# Point mutants of a nanobody designed against UPF0102 protein DDZ68_02000

Target, UPF0102 protein DDZ68_02000 from Alphaproteobacteria: MSRTSEKRARAERSGRLAERLAAWVYRFRGFEILDRRFQAAGGEIDLVARRGTLLVFVEVKQRADFNAALFAVTTRNRRRMEQAVKSWLARHPRLARSDVRFDVAAVAGWRVKIAAAAWREGQ

Starting binder, a 116-residue nanobody (VHH): QLQLVESGGGLVQAGGSLRLSCTASGSVYTMGWFRQGPGKEREFVAYINPDGGSTYYADSVKGRFTISRDNAKNTLYLQMNSLKSEDTAVYYCAALPRLDQNELVWGKGTRVTVSS

The two are predicted to dock like this:
């Protein structure tokens, strides 16, 4: 495996571990994880979590520190995720009337901080 | 600030048993165990809800490990039976102080070594 392929493989392992860790934080908070790494044309969703009538779409960002992770979520990232959410909801019509929330899960090392309601759709 | 203190780690032969404890200095909601083996990433082991009845286990430990809690003593337990060499790890207690807390609190860990 070349050095470039090794870097890509290491980054993929790190990203998958960060998403797994974030998912356990949501489960500790009483959420059920409905989906992971959902991909649609124009975007993707890292995690979909539900607790009662609350449906949360989560962007997971791993950085050296929490501020770097929070600032890594751009307007483009938000718009791409919103497009993927439309596709996800179209495939889950029984959840279409859920209370929807967009979160950022900031991961630094093994620590996870949830920035709940980090943005609202179309705002 | 909530503190979590683990104990009960040690050296044990394969097939043996250990019981880990974790005492919390304050109020806790969901509690659980994670572990990190030599050169490996931290992985989930088990968690337990505050009522003591709702538990969840990683597939690798189901049937061998039992999580429990004593809310009067503010203490979490992990009974580990039929230990294997792959169970060798530092075991970390983790807790959510409140349901709406945005970050888990971690203990410093207790070392478990399973010799073949």
């Amino acid at each position: 495996m070349s050095r470039t392929s090794e870097k890509r493989a290491r980054a993929e392992r790190s990203g998958r571990l960060a998403e797994r860790l974030a998912a356990w934080v949501y489960r500790f908070r009483g959420f059920e994880i409905l989906d992971r790494r959902f991909q649609a044309a124009g975007g993707e969703i890292d995690l979909v979590a539900r607790r009662g009538t609350l449906l949360v779409f989560v962007e997971v960002k791993q950085r050296a520190d929490f501020n770097a992770a929070l600032f890594a979520v751009t307007t483009r990232n938000r718009r791409r995720m919103e497009q993927a959410v439309k596709s996800w909801l179209a495939r889950h019509p029984r959840l279409a009337r859920s209370d929807v929330r967009f979160d950022v899960a900031a991961v630094a090392g093994w620590r996870v901080k949830i920035a709940a309601a980090a943005w609202r759709e179309g705002q | 600030q909530l503190q979590l203190v683990e104990s009960g780690g040690g050296l044990v032969q394969a097939g043996g048993s250990l019981r880990l404890s974790c005492t919390a200095s304050g109020s806790v909601y969901t509690m659980g165990w994670f572990r990190q083996g030599p050169g490996k990433e931290r992985e989930f082991v088990a968690y337990i809800n505050p009522d003591g009845g709702s538990t969840y286990y990683a597939d690798s430990v189901k049937g061998r490990f039992t999580i429990s809690r004593d809310n009067a003593k503010n203490t979490l337990y992990l009974q580990m039976n039929s230990l294997k060499s792959e169970d060798t790890a530092v075991y970390y207690c983790a807790a959510l102080p409140r349901l709406d807390q945005n970050e888990l609190v971690w203990g410093k860990g207790t070392r478990v070594t399973v010799s073949s």

The site combines helical target residues, notably Trp24, Val25, Phe28 and Arg29, with a loop bearing Trp110 and a strand running from Arg111 to Ile114. In the starting complex, the binder's framework residues Phe34, Phe44 and Tyr47 gather around target Trp24 and Phe28. Its first complementarity-determining region (CDR1) also meets target Phe28, while CDR3 spans the helix and the strand. Numbering is sequential along each chain and follows no antibody scheme.

All structures and outcomes described here are computed predictions, and none has been measured. Each mutant is built from, and compared with, the best design so far, called the template.

## V28T

Assessment of V28T suggests essentially unchanged predicted binding to the target. Binder Val28 lies in CDR1 and makes no persistent target contact, nor does the threonine that replaces it. Exchanging a methyl group for a hydroxyl preserves the branched shape, and the added polarity seems to matter little away from the interface. The starting design remains the template.

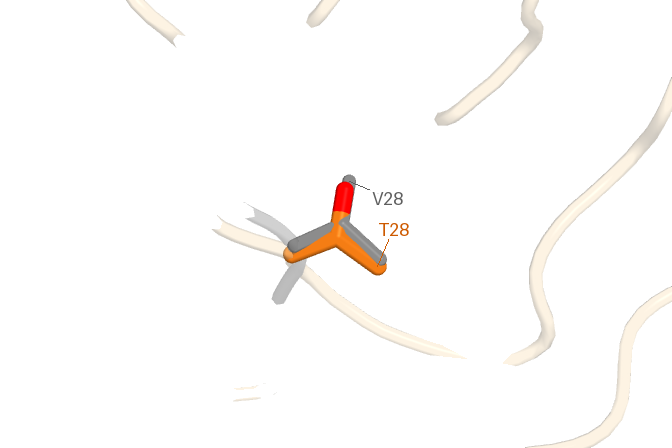
V28T, with the old side chain gray and the new one orange; target residues, blue in close-ups, are too distant to appear here. In every panel, a dashed line is a polar contact in that particular model; the text goes by what most predictions agree on, which may be fewer bonds.

## N102W

The N102W mutation is predicted to weaken the interaction with the target. In the template, Asn102 of CDR3 hydrogen-bonds to target Arg29 and rests against target Ile114, whose backbone it engages through both main chain and side chain. The tryptophan mutant cannot be placed reliably on the target, so its contacts are unknown. A bulky indole is plausibly a poor substitute for a small amide beside the strand.

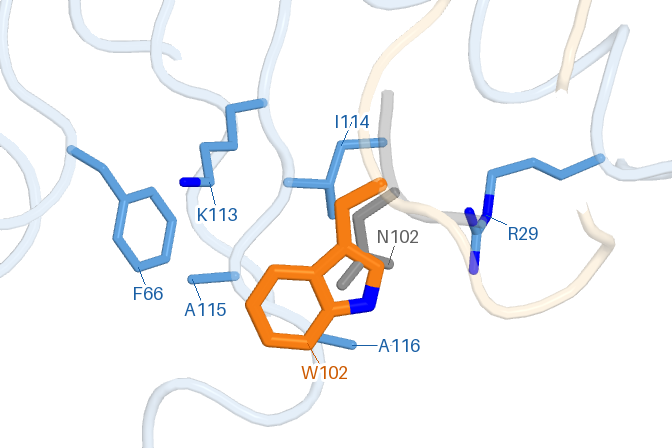
N102W with nearby target residues, including Arg29, Phe66, Lys113 and Ile114.

## Q101S

Predicted affinity after Q101S stands above that of the template. Gln101, in CDR3, only grazes target Arg29, whereas Ser101 forms a hydrogen bond to it through the binder backbone. Binder Leu96 also gains contact with target Phe28. Because the new bond does not use the serine hydroxyl, the smaller side chain may act by letting the loop settle against the helix. Q101S is carried forward.

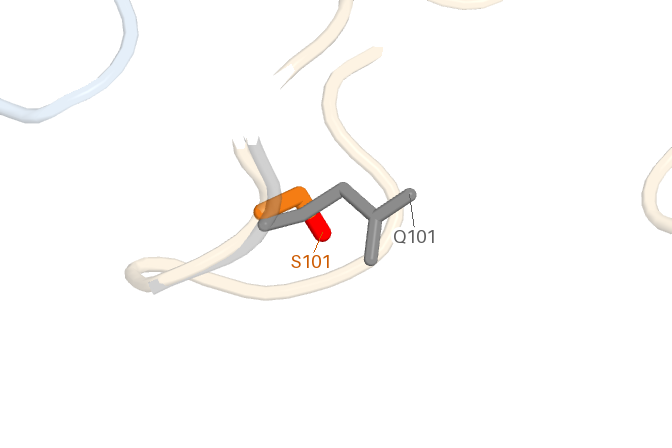
Q101S, with no target residue near enough to be drawn.

## T30I

Against the Q101S template, the T30I mutant is expected to bind far more weakly. Thr30 in CDR1 lies against target Phe28 and hydrogen-bonds to that residue's backbone. Isoleucine retains threonine's branching but is larger and has no hydroxyl with which to make this bond. That loss is a likely cause, although the mutant yields no dependable bound structure in which to check it.

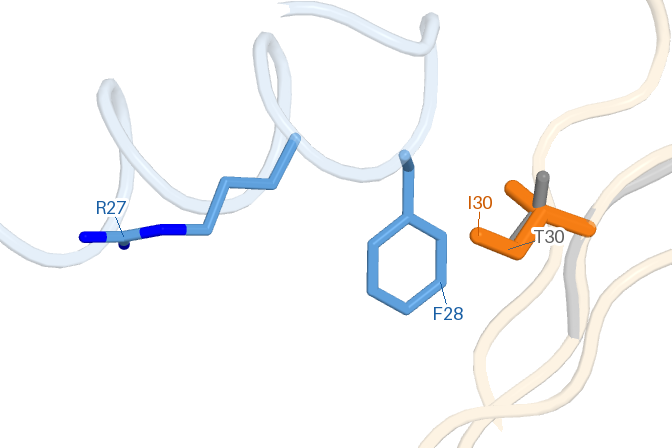
T30I overlaid on the template's pose, with target Arg27 and Phe28.

## T30F

In mutant T30F, computed target binding is greatly diminished. An aromatic ring might seem a natural partner for target Phe28, but binder Thr30 already touches that residue while also bonding to its backbone. Phenylalanine gives up the polar group and needs much more room. Either change could explain why the mutant has no well-defined position on the target.

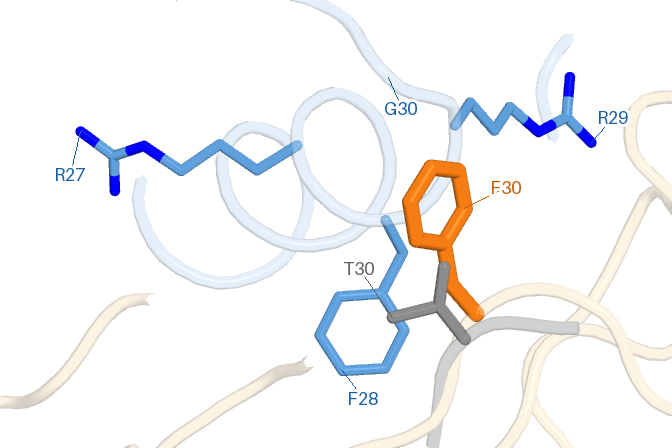
T30F beside target Arg27, Phe28, Arg29 and Gly30.

## N102F

The sequence containing N102F is predicted to bind the target much more loosely. In the Q101S template, binder Asn102 no longer bonds to target Arg29, but it keeps its packing and hydrogen bonds with target Ile114. A phenyl ring cannot supply the side-chain bond and may crowd the main-chain pairing. The mutant's placement is too uncertain to show whether it does.

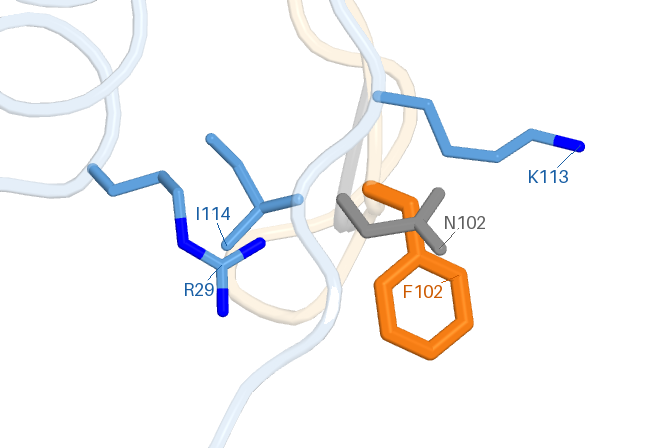
N102F beside target Arg29, Lys113 and Ile114.

## N102Y

Evaluation of N102Y points to far poorer predicted binding. Tyrosine offers a hydrogen-bonding group, but at the tip of a rigid ring, well beyond the position from which the binder's Asn102 amide reaches the backbone of target Ile114. No trustworthy complex emerges for the mutant. As with tryptophan and phenylalanine, the side chain is probably too large for this stretch of the strand.

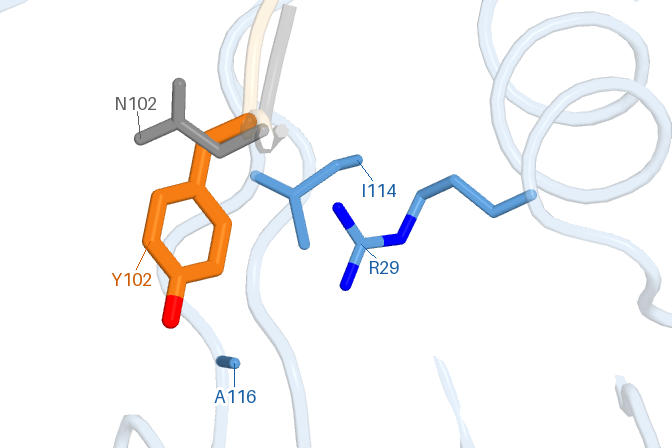
N102Y with target Arg29, Ile114 and Ala116.

## S101I

The computed effect of S101I is to weaken the interaction sharply. Binder Ile101 retains the backbone hydrogen bond that Ser101 makes to target Arg29, and further contacts appear. Binder Gln36 meets target Trp110, binder Trp106 bonds to the backbone of that same residue, and the backbone of binder Leu99 bonds to target Arg29.

These contacts do not explain the decline. A branched hydrophobic residue may suit the loop poorly, and a greater number of contacts evidently does not ensure a better prediction. The template keeps Ser101.

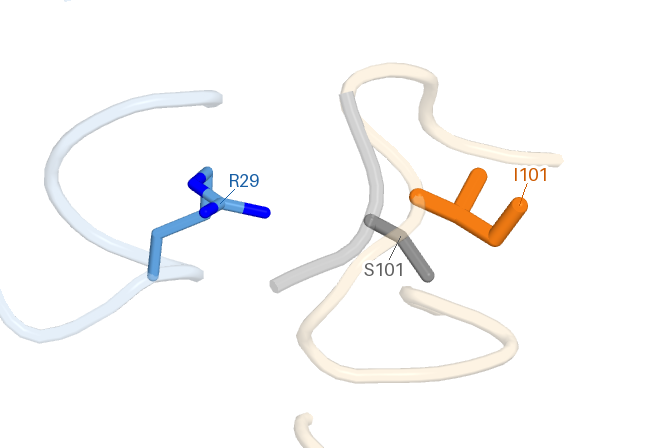
S101I next to target Arg29.

## N102I on the Q101S template

Modelled affinity after N102I falls below that of the template. Binder Ile102 preserves the main-chain hydrogen bond with target Ile114 but loses both the side-chain bond and the packing that asparagine provides there. Placing one isoleucine near another therefore does not guarantee a hydrophobic contact, and backbone pairing alone appears insufficient to match Asn102.

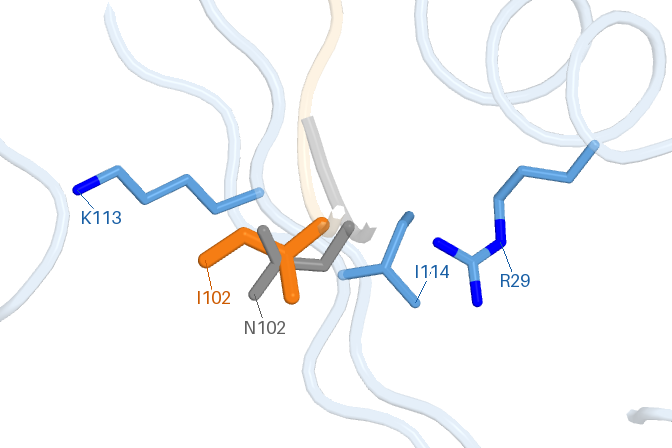
N102I with target Arg29, Lys113 and Ile114.

## G32A

Relative to the template, the G32A mutant is predicted to be a much weaker binder. Gly32 sits on the binder strand following CDR1, between Thr30 and Phe34, and makes only glancing contact with target Phe28. Alanine does pack against that residue. The added methyl probably takes up space that the target ring needs, so that the apparent gain in contact amounts to crowding.

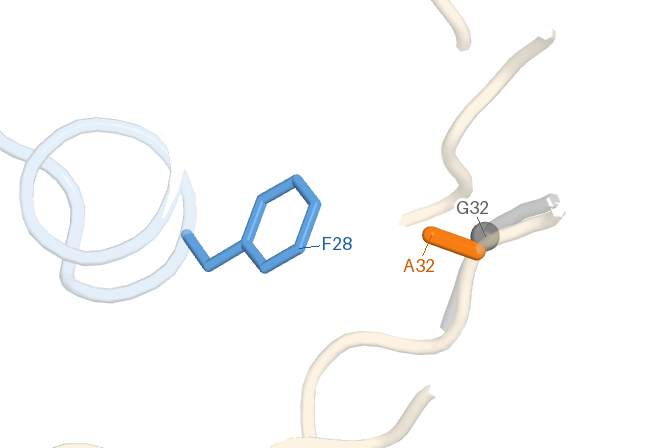
G32A next to target Phe28.

## P97E

For mutant P97E, predicted target binding is enhanced. Neither proline nor glutamate at this CDR3 position holds a lasting contact with the target, so direct interactions do not account for the gain. Removing the proline ring may relax the backbone next to binder Leu96, and a negative charge may complement a site rich in arginine. P97E is carried forward, making the template P97E+Q101S.

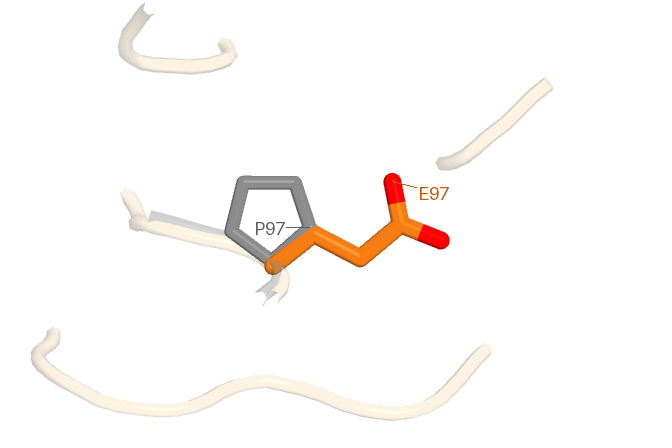
P97E, with no target residue within drawing distance.

## L99N

The sequence carrying L99N is expected to hold the target far less tightly. Leu99 of CDR3 leans on target Arg29, whose long side chain offers nonpolar surface as well as charge. Asn99 makes no stable contact, and the binder shifts on the site.

Binder Ser101 gives up its bond to target Arg29, touches target Lys113 and takes over the backbone pairing with target Ile114 from binder Asn102. Binder Leu96 gains contact with target Val25, while binder Glu41 leaves target Leu17. This rearrangement suggests that Leu99 helps keep CDR3 in register with the strand, and the template retains it.

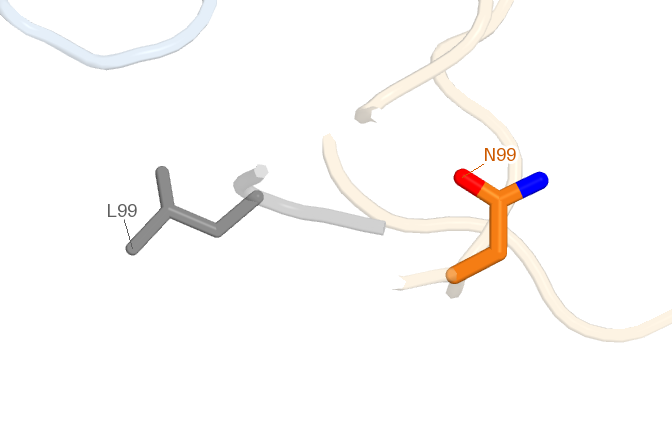
L99N, with the template overlaid on the mutant's pose and no target residue close enough to show.

## N102T

Modelling N102T suggests poorer binding to the target. In the P97E+Q101S template, binder Asn102 lies against target Ile114 and pairs with it backbone to backbone. Threonine does both as well, which leaves the decline unexplained by contacts. Its branching close to the main chain may be less compatible with the loop's shape. Being small and polar is apparently not enough at this position.

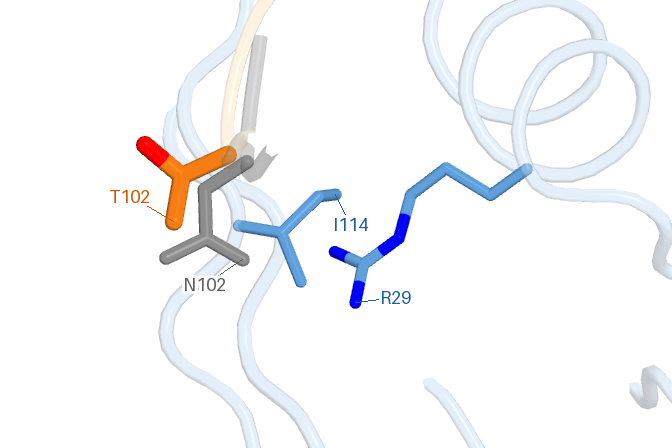
N102T with target Arg29 and Ile114.

## T30M

T30M greatly weakens the predicted interaction with the target. Methionine is flexible and could in principle mould itself to target Phe28, but it cannot donate the hydrogen bond that binder Thr30 makes to the target backbone. The mutant's binding mode is unresolved. Since a flexible side chain also fares poorly, the missing hydroxyl or the extra length is a likelier cause than rigidity.

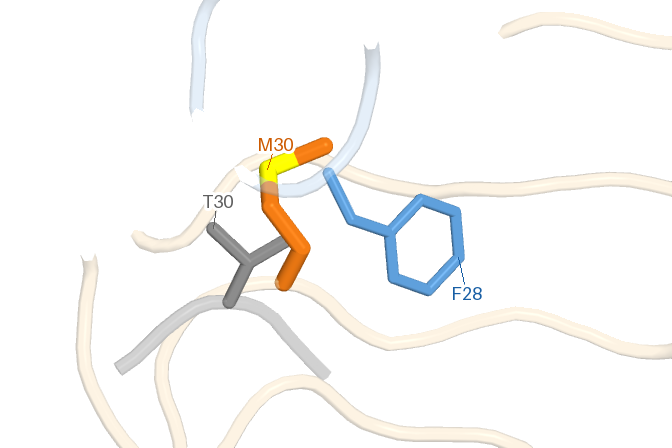
T30M next to target Phe28.

## N49T

Computed affinity after N49T exceeds that of the template. Position 49 lies near the start of CDR2, close to binder Tyr47, which contacts target Trp24 and Phe28. Neither Asn49 nor Thr49 consistently touches the target, so the benefit is presumably indirect. Threonine favors strand conformations and might steady this part of the binding face. N49T is carried forward, giving the template N49T+P97E+Q101S.

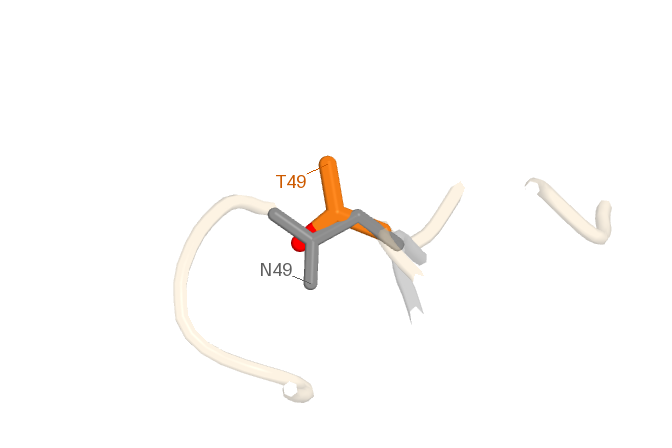
N49T, with the target too far away to be drawn.

## N102I on the N49T+P97E+Q101S template

Compared with this template, the N102I mutant is predicted to bind far more weakly. Binder Ile102 again keeps the main-chain bond with target Ile114 while losing the packing that Asn102 has against it. The penalty is larger than on the Q101S template, so the mutations accepted since then do not appear to relax the preference for asparagine.

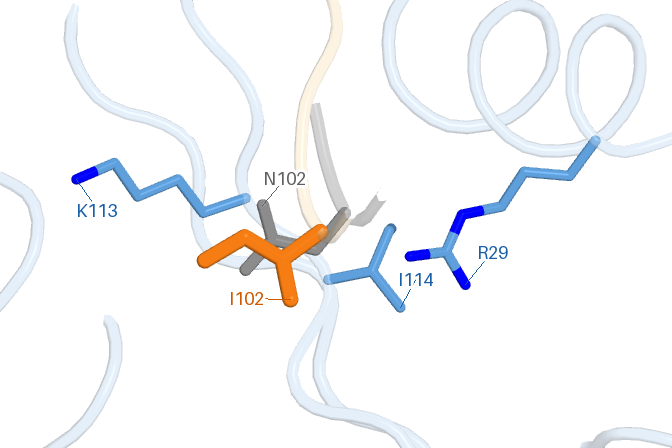
N102I alongside target Arg29, Lys113 and Ile114.

## T30Y

With mutant T30Y, modelled target binding is severely reduced. The nanobody adopts a different pose, in which its Tyr30 touches target Leu21, Val25, Phe28 and Trp110 and hydrogen-bonds to the Trp110 backbone. The bond from binder Thr30 to the backbone of target Phe28 is gone. The tyrosine probably cannot fit in the original arrangement, and its new contacts seem not to repay the cost of repositioning the binder.

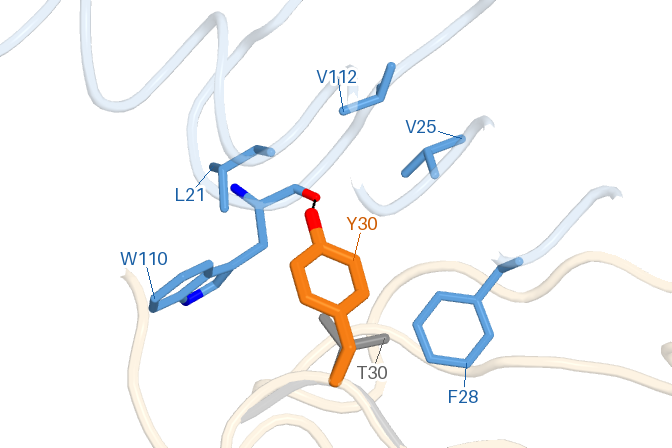
T30Y with target Leu21, Val25, Phe28, Trp110 and Val112, the template overlaid on the mutant's pose.

## G32W

The sequence containing G32W is computed to bind much more loosely than the template. Binder Gly32 only brushes target Phe28, and tryptophan introduces the largest side chain where even alanine is unfavorable. No reliable bound arrangement is obtained, but both mutants fit the inference that glycine leaves room for the target ring. The template is unchanged.

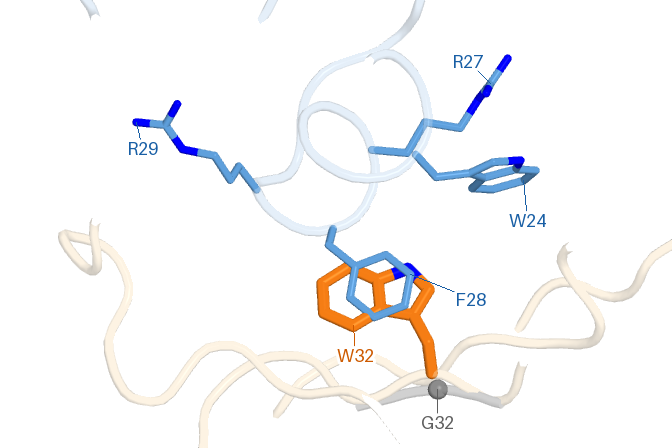
G32W overlaid on the template's pose, with target Trp24, Arg27, Phe28 and Arg29.

## N49T+P97E+Q101S

The highest-ranked design is N49T+P97E+Q101S: QLQLVESGGGLVQAGGSLRLSCTASGSVYTMGWFRQGPGKEREFVAYITPDGGSTYYADSVKGRFTISRDNAKNTLYLQMNSLKSEDTAVYYCAALERLDSNELVWGKGTRVTVSS

Its predicted binding is far better than that of the starting design, and its interface is modelled with moderate confidence. Of the mutated residues, only Ser101 contacts the target steadily, and it does so through its backbone.

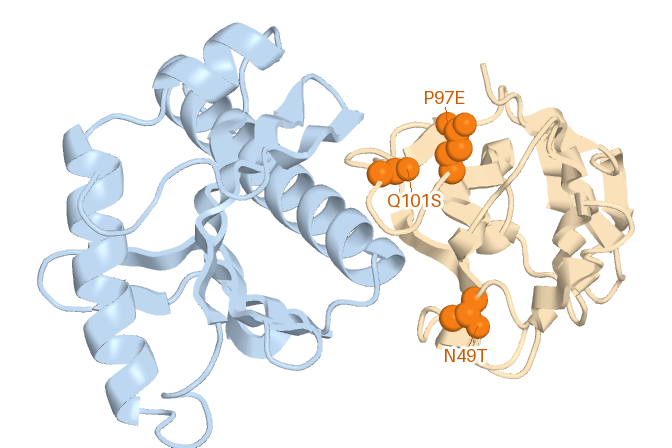
The whole complex, with the target pale blue, the binder pale orange and the side chains of N49T+P97E+Q101S as orange spheres.

## What the target wants from a binder

The predictions favor a binder that covers target Trp24 and Phe28 with nonpolar surface while hydrogen-bonding to exposed target backbone. Binder Phe34, Phe44, Tyr47 and Tyr56 provide the aromatic cover, with binder Leu96 and Leu104 also lying against target Phe28. Further out, binder Arg42 and Trp106 meet target Trp110, binder Glu41 touches target Leu17, and binder Glu103 forms a salt bridge with target Arg111. None of these binder positions is varied, so their roles rest on the modelled structure alone.

Among the varied binder positions, the predictions favor Thr30 for its compact hydroxyl-bearing side chain, Gly32 for clearance beside target Phe28, Leu99 for packing against target Arg29, and Asn102 where CDR3 pairs with target Ile114. They prefer small, polar Ser101 to glutamine or isoleucine, and they favor Glu97 and Thr49, probably for indirect reasons. They disfavor larger side chains at 30 and 32, aromatic or β-branched residues at 102, and asparagine in place of the hydrophobic leucine at 99. Added bulk at these closely fitted positions lowers predicted binding even when it creates new contacts.